Student: How does a binder hold a site that offers both exposed strand backbone, which needs hydrogen-bond partners, and hydrophobic side chains beside a charged helix? The target is eukaryotic dynein light chain, and the binder is a 71-residue minibinder.

Target: MPCCPSLFARMTDRKAVVKNADMSEEMQQDAVDCATQAIEKFNIEKDIAAFIKKEFDKKYNPTWHCIVGRNFGSYVTHETKHFIYFYLGQVAILLFKSG

Starting binder: QKLLIIIIFDKKKGKYKITFIYDGRPVLTKIVKREKKKEKKKKYYELYFKLKIKGQLFDIAIVLSAASSNQ

A model of the two together, with the target as the first chain:
């Protein structure tokens, strides 16, 4: 029963919770909105992460990186003011610019 | 959170070092290098890790930009 991907997508109606951010408020909102769209469109974490990364490369210039999963923390080197780690439902999303 | 992901990017060499740390100890290290010698390089690397550590499952997708050297 492939309930995890489908259930995952439906559970994404949940509240966004920013856990750690070094990022403007406007950009943080864009990250949450972008992730919301990604989770509504895609069931697979790889596709979700790729969507978010590509949208941010377009809007805020390369070079963004995105991690999507559950129950992880992160430490990454990032450009100042270009880092956000947040939950959307039970999905953890790390989005940052580096390199 | 018990799983920590550390990413170090050597932009001169187009190399990422991804380290997964669980409960303060490294459990997996992955180095991502460009392997395509004559092919047009992708702008992105898409990685998927399915880890089971002490009975807990972690599904982690990591999407990274290609190396800075014309990638």
């Amino acid at each position: 029963m492939p309930c995890c991907p489908s259930l995952f997508a439906r559970m994404t109606d949940r509240k966004a919770v920013v856990k750690n951010a070094d990022m403007s408020e406007e950009m943080q909102q864009d990250a949450v909105d972008c992730a919301t769209q990604a989770i509504e469109k895609f069931n697979i974490e790889k596709d979700i992460a790729a969507f978010i990364k590509k949208e941010f490369d377009k809007k805020y210039n390369p070079t963004w990186h995105c991690i999507v999963g559950r129950n992880f923390g992160s430490y990454v080197t990032h450009e100042t003011k270009h880092f956000i780690y947040f939950y959307l439902g039970q999905v953890a999303i790390l989005l940052f610019k580096s390199g | 959170q018990k799983l920590l992901i550390i990413i170090i990017f050597d932009k001169k060499k187009g190399k990422y070092k991804i380290t997964f740390i669980y409960d303060g100890r490294p459990v997996l290290t992955k180095i991502v290098k460009r392997e395509k010698k004559k092919e047009k390089k992708k702008k992105y690397y898409e990685l998927y890790f399915k880890l089971k550590i002490k009975g807990q499952l972690f599904d982690i997708a990591i999407v990274l930009s290609a190396a800075s050297s014309n990638q």

Tutor: The starting design, our first baseline, pairs strand 1 with the backbone of target G73 and Y75, and strand 5 with that of target C66 and V68. Strand 4 rests against the helix. All structures and binding effects here are computed predictions, not measurements.

Student: Is L3H+I6L+I60V in the binder likely to harm binding?

Tutor: Yes, it is predicted to be harmful. Binder L3 pairs with target G73, I6 grazes target Y75, and I60 rests on target F72. The mutant cannot be placed reliably, so poorer hydrophobic packing is only a possible cause.

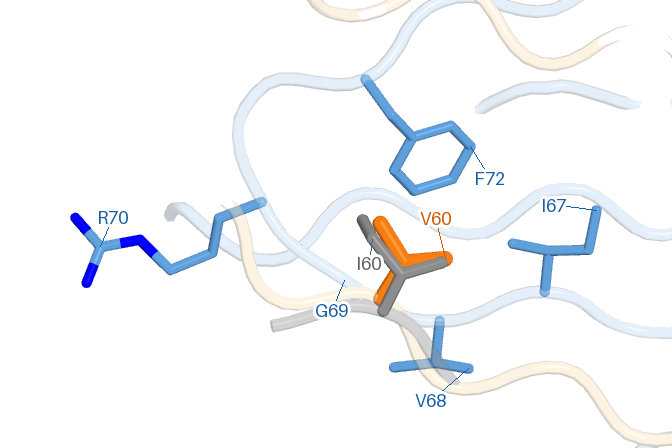
Binder I60V near target I67, V68 and F72, with the old side chain gray, the new one orange and target residues blue. In every panel, a dashed line is a polar contact in that particular model; a bond that most other predictions lack is treated as absent in the text.

Student: Would Q56E hurt the binder's grip?

Tutor: No, predicted binding holds steady. Binder Q56, on strand 5, only brushes target N71, and glutamate makes no lasting contact, so there seems little to lose. The baseline stays.

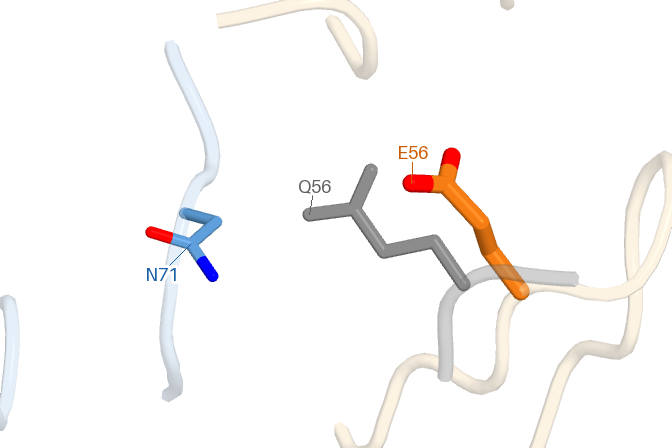
Binder Q56E beside target N71.

Student: Is Q1P+Y44F+A61P expected to enhance or reduce affinity?

Tutor: It is expected to reduce it greatly. Binder Q1 hydrogen-bonds to target F72, G73, Y85 and Y87, Y44 lies against target K53 and K54, and A61 pairs with target V68. No dependable pose emerges. Proline lacks a backbone NH and could disrupt strand 5's pairing, though its effect is not isolated.

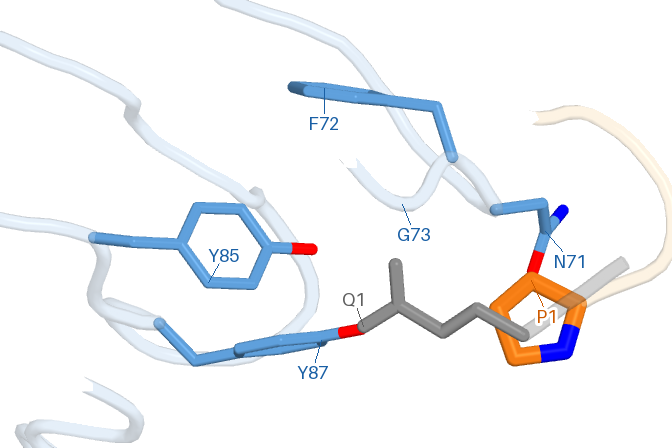
Binder Q1P with target F72, G73, Y85 and Y87.

Student: How does binding shift, if at all, with I5Y+I62H+V63I?

Tutor: Predicted binding shifts sharply downward. Binder I5 and I62 both touch target I67, while V63 fits against target A49, A50 and K53. Larger or more polar replacements may fit badly, but the mutant's placement is uncertain.

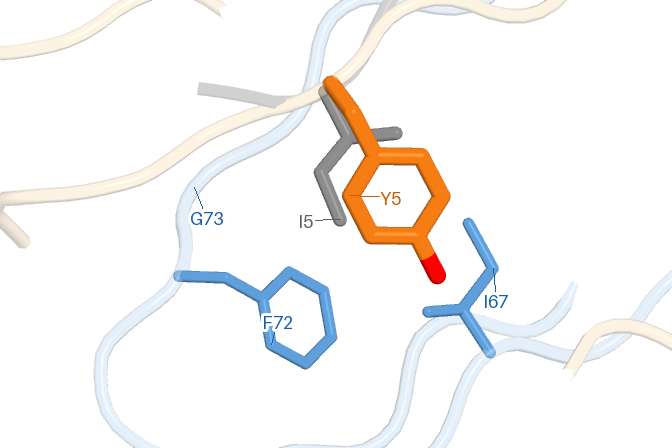
Binder I5Y, laid onto the baseline's pose, with target I67, F72 and G73.

Student: Characterise the effect of Q1P+Y44F+I62L.

Tutor: Unfavourable: modelled binding suffers. The binder gives up Q1's hydrogen-bonding amide and Y44's hydroxyl, and reshapes the side chain facing target I67. Without a trustworthy pose, the contacts cannot say which matters.

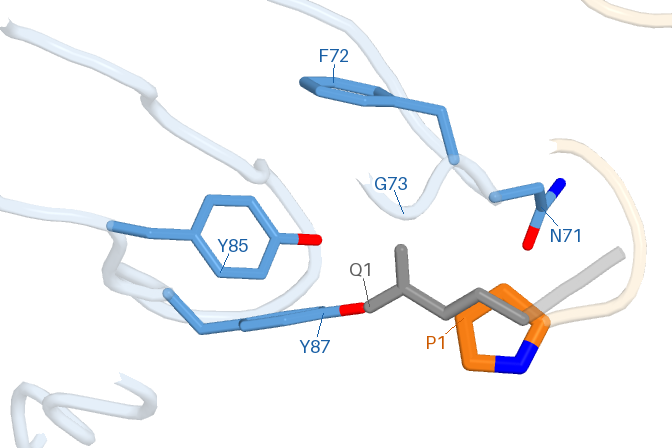
Binder Q1P near target N71, F72 and G73.

Student: Imagine the baseline with only I5E. How does its affinity compare?

Tutor: Predicted affinity is lower. Binder I5, on strand 1, nestles against target I67 and F72. The new arrangement is unresolved, but a carboxylate probably pays for shedding water beside these nonpolar groups.

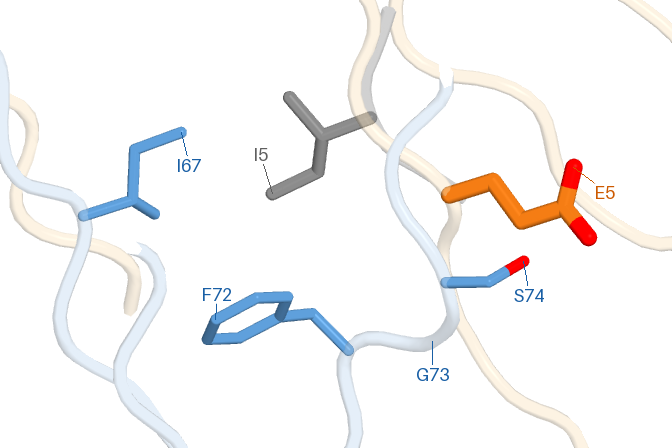
Binder I5E with target I67, F72 and S74.

Student: Is A61I likely to be harmful?

Tutor: Yes, weaker binding is predicted. Like alanine, isoleucine touches target E45 and K46 and pairs with target V68. Elsewhere, binder Y44 gains contact with target A50, while binder E46 loses its packing against target K46. The added bulk may nudge strand 4 along the helix.

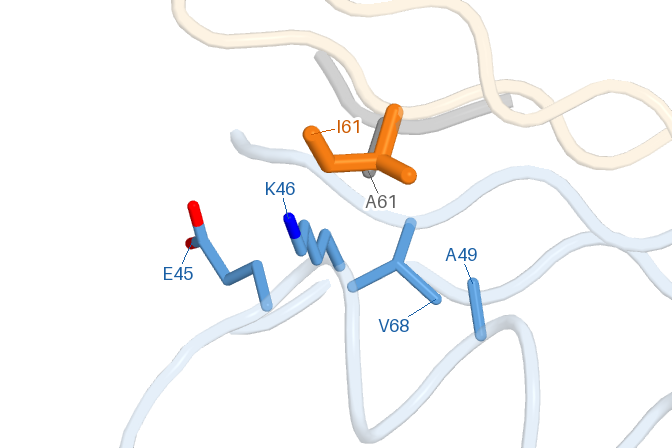
Binder A61I among target E45, K46, A49 and V68.

Student: Would A61G hurt the grip?

Tutor: No, it is predicted to improve it greatly, and this mutant becomes the baseline. Glycine keeps the backbone bond to target V68 but gives up alanine's packing against E45 and K46. Binder Y48 now lies against target I44 and E45 and hydrogen-bonds to E45, while binder F9 leaves target G99. Removing the methyl plausibly lets the binder settle against the helix.

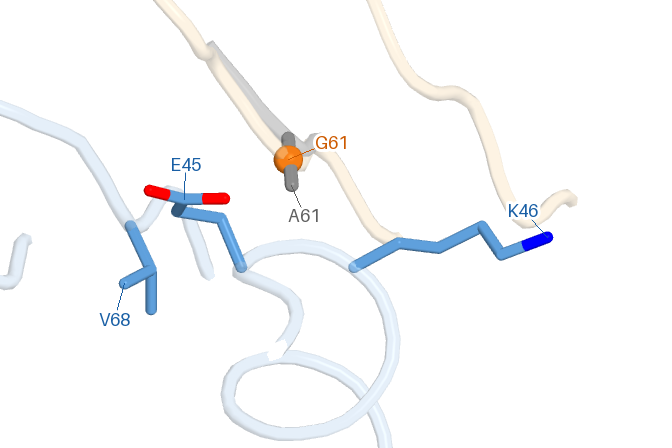
Binder A61G with target E45, K46 and V68.

Student: Should I expect I5V+L47V+I62M to enhance or reduce affinity?

Tutor: Expect a large reduction. Binder I5 meets target F72 and I62 meets target I67, whereas L47 hardly reaches target K46. Disturbed hydrophobic packing is plausible, though no reliable pose confirms it.

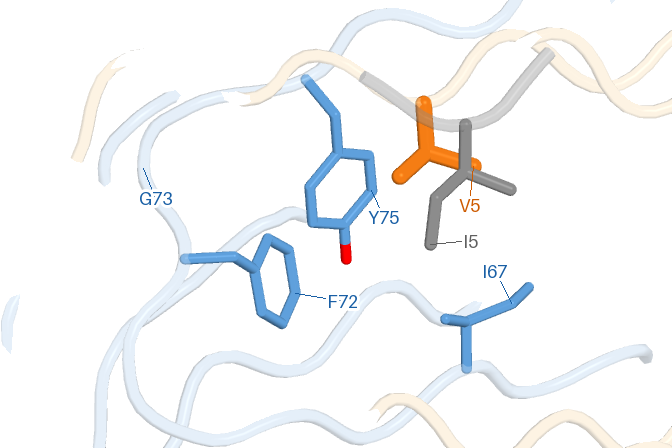
Binder I5V with target I67, F72 and Y75.

Student: How does binding shift, if at all, with I62F?

Tutor: It shifts far downward in the prediction. Binder I62 sits against target I67, and the mutant finds no convincing placement. Both side chains are hydrophobic, so the ring's size or shape is probably the problem.

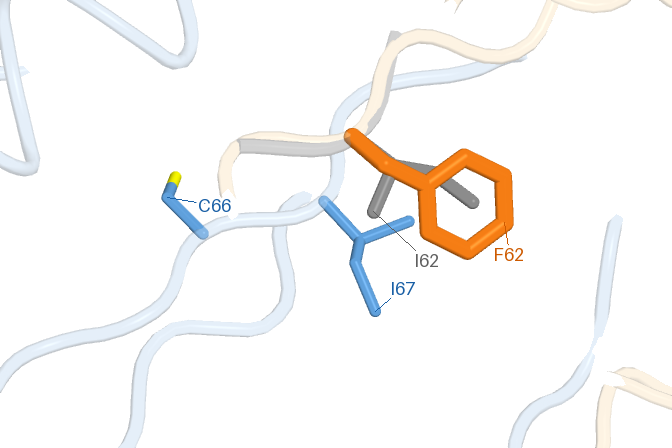
Binder I62F beside target C66 and I67.

Student: How would you characterise G61L?

Tutor: Very unfavourable: computed binding suffers badly. Binder G61 pairs with target V68 close to the helix. Leucine gives no dependable pose, presumably because it lacks room there.

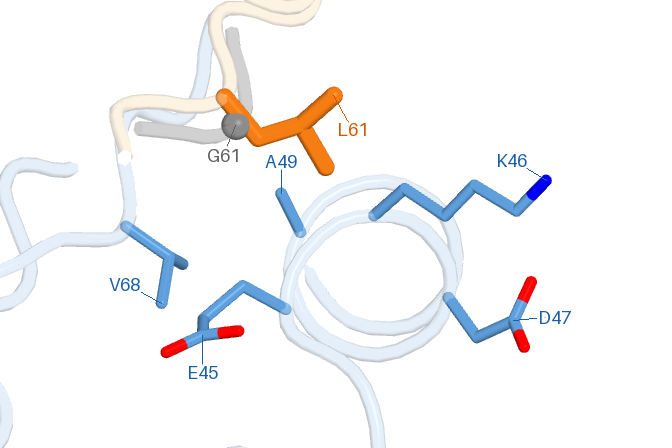
Binder G61L among target E45, K46, A49 and V68.

Student: Suppose the baseline carries I5T+D59G+I62L. How does affinity compare?

Tutor: Modelled affinity is much lower. Binder L62 still touches target I67, and G59 removes a negative charge near target E45. Binder T5 touches target Y75 but loses the backbone bonds to G73 and Y75. Binder L4 now pairs with target N71 and G73, while binder L3 loses its pairing, suggesting that strand 1 slips out of register.

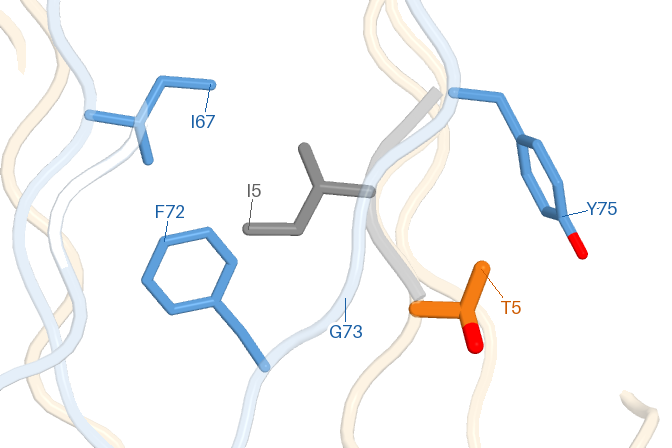
Binder I5T with target F72, G73 and Y75.

Student: Is K33H likely to harm binding?

Tutor: No, it is predicted to be neutral. Neither side chain at this strand 3 position keeps contact with the target, and the mutation is not carried forward.

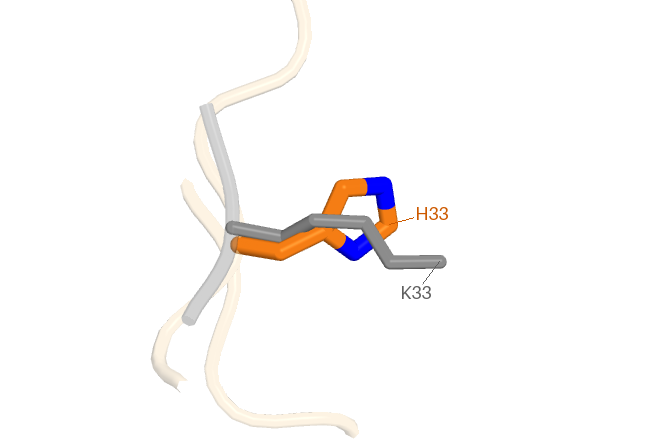
Binder K33H, with no target residue close enough to draw.

Student: Would Y44F+L47M+L64G hurt the grip?

Tutor: Yes, predicted binding weakens greatly. Binder F44 still lies against target K53 and K54 but loses the hydrogen bond to K54, M47 remains marginal, and G64 gives up leucine's packing against target H65. New contacts, including a hydrogen bond from binder Y16 to target H65, apparently cannot compensate.

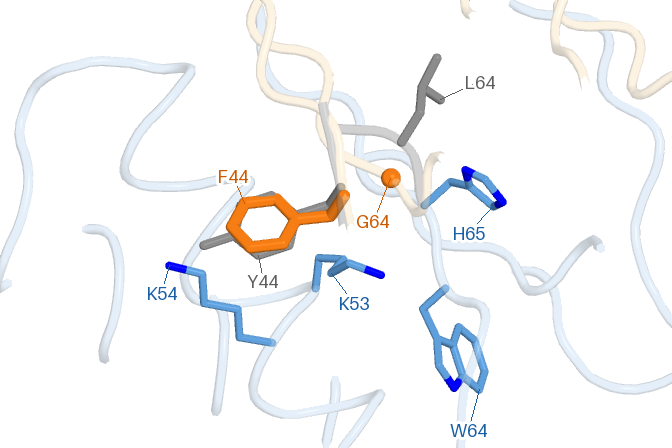
Binder Y44F+L64G with target K53, K54, W64 and H65.

Student: Is Q1P+D59Y+A67L expected to enhance or reduce affinity?

Tutor: It is expected to enhance it, and all three mutations join the baseline. Binder P1 loses a hydrogen bond to target G73 but rests on N71 and F72, and binder L3 also reaches F72. Binder Y59 makes little contact but removes a like charge near target E45, while L67, in a binder loop, newly touches target T63. Added packing and reduced repulsion may both help, but no mutation earns the credit alone.

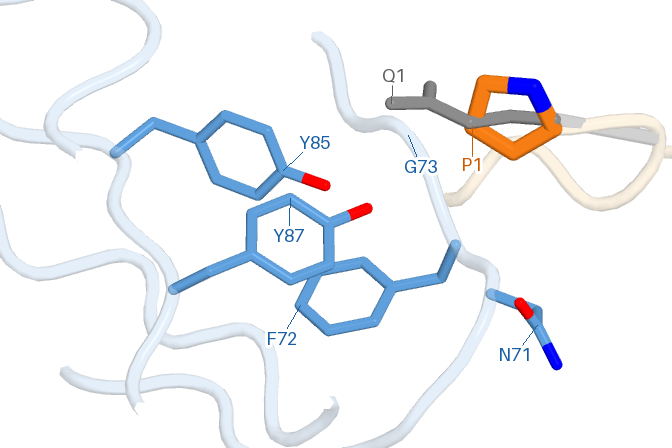
Binder Q1P beside target N71, F72 and G73.

Student: Does binding shift with G61V?

Tutor: Predicted binding falls steeply. Where binder G61 pairs with target V68, valine leaves the complex uncertain. It usually suits strands, but its branched side chain probably crowds the helix here.

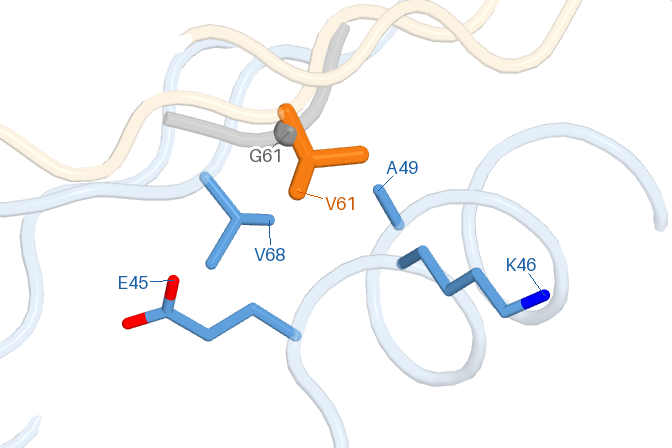
Binder G61V among target E45, K46, A49 and V68.

Student: Characterise the effect of L4F+Y44F+E46Y.

Tutor: Strongly unfavourable in the prediction. Binder F4 keeps contact with target G73 but loses S74, and binder L3 leaves target F72. Binder F44 retains its packing, while Y46 touches target A50 instead of K46. Losing an acid beside that lysine may cost more than is gained by easing repulsion from target D47, though the mutations' effects are entangled.

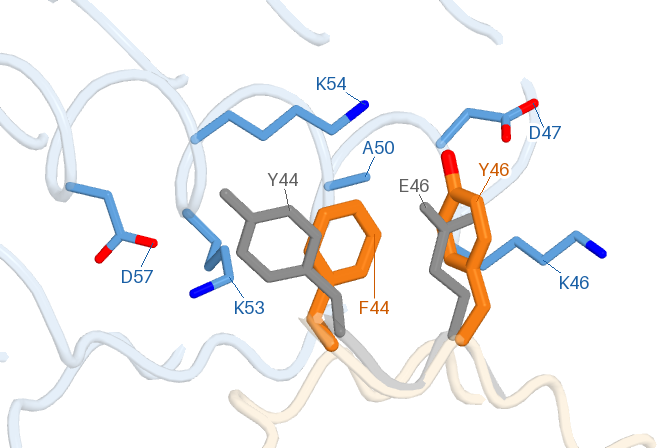
Binder E46Y+Y44F with target K46, D47, A50, K53 and K54.

Student: Imagine changing only G61W. How does affinity compare?

Tutor: Computed affinity is far lower. The mutant has no reliable placement, and the bulky indole probably keeps strand 5 from approaching target V68 as it does with glycine.

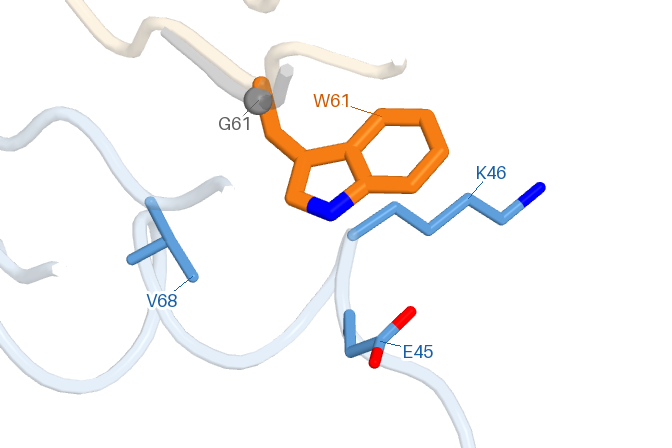
Binder G61W with target E45, K46 and V68.

Student: Is L4R+V32L+Y48Q likely to be harmful?

Tutor: No, the prediction is neutral, so the baseline stays. Binder R4 keeps contact with target G73 but loses S74, and position 32 stays off the interface. Binder Q48 preserves tyrosine's contacts with target I44 and K46 and its hydrogen bond to E45, adding one to K46's backbone. Binder F9 gains target H65, F96 and S98, so gains and losses may balance.

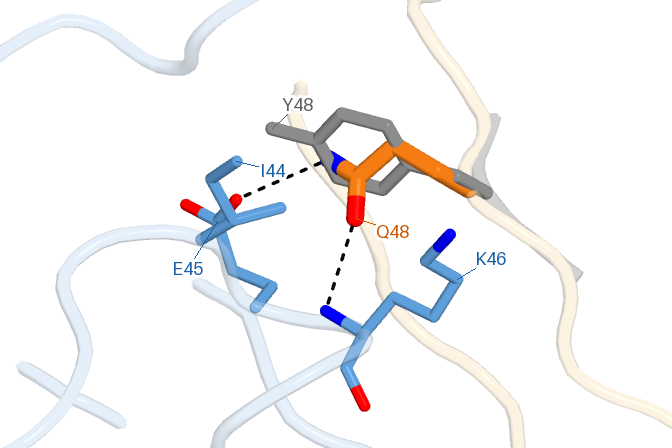
Binder Y48Q with target I44, E45 and K46.

Student: Which design comes out best overall?

Tutor: The one carrying Q1P+D59Y+A61G+A67L, which has a confidently modelled interface and is predicted to bind far better than the start.

Final binder: PKLLIIIIFDKKKGKYKITFIYDGRPVLTKIVKREKKKEKKKKYYELYFKLKIKGQLFYIGIVLSALSSNQ

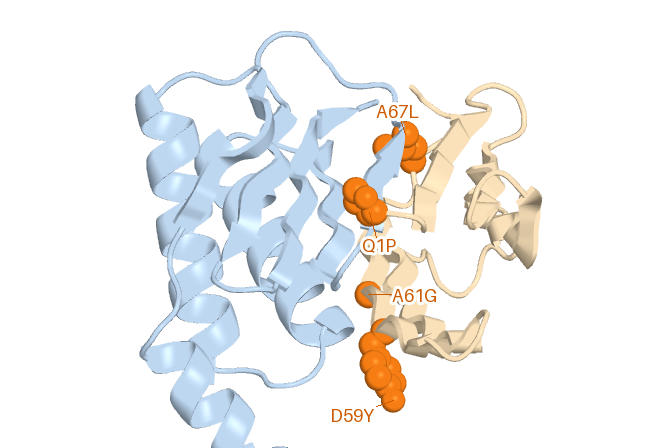
The final complex, with the target pale blue, the binder pale orange and side chains that differ from the start as orange spheres.

Student: What does this target want from a binder?

Tutor: The predictions favour backbone pairing along two strands: binder L3, I5 and I7 with target G73 and Y75, and binder G61 and V63 with target V68 and C66. Aliphatic side chains at binder 5, 7, 60 and 62 cover the patch around target I67 and F72. Binder V63 meets the helix, L64 meets target H65, and S65 adds hydrogen bonds.

The clearest preference is glycine at binder 61, which outperforms every alternative tried. Along the helix, the favoured design has Y44, E46 and a side chain at 48 that can both pack and hydrogen-bond to target E45. Binder P1, Y59 and L67 are favoured as a set.

The predictions argue against bulk at binder 61, an acid at 5 and phenylalanine at 62. Every mutant that alters binder I5, I62 or Y44 fares worse, although Y44 is never changed alone.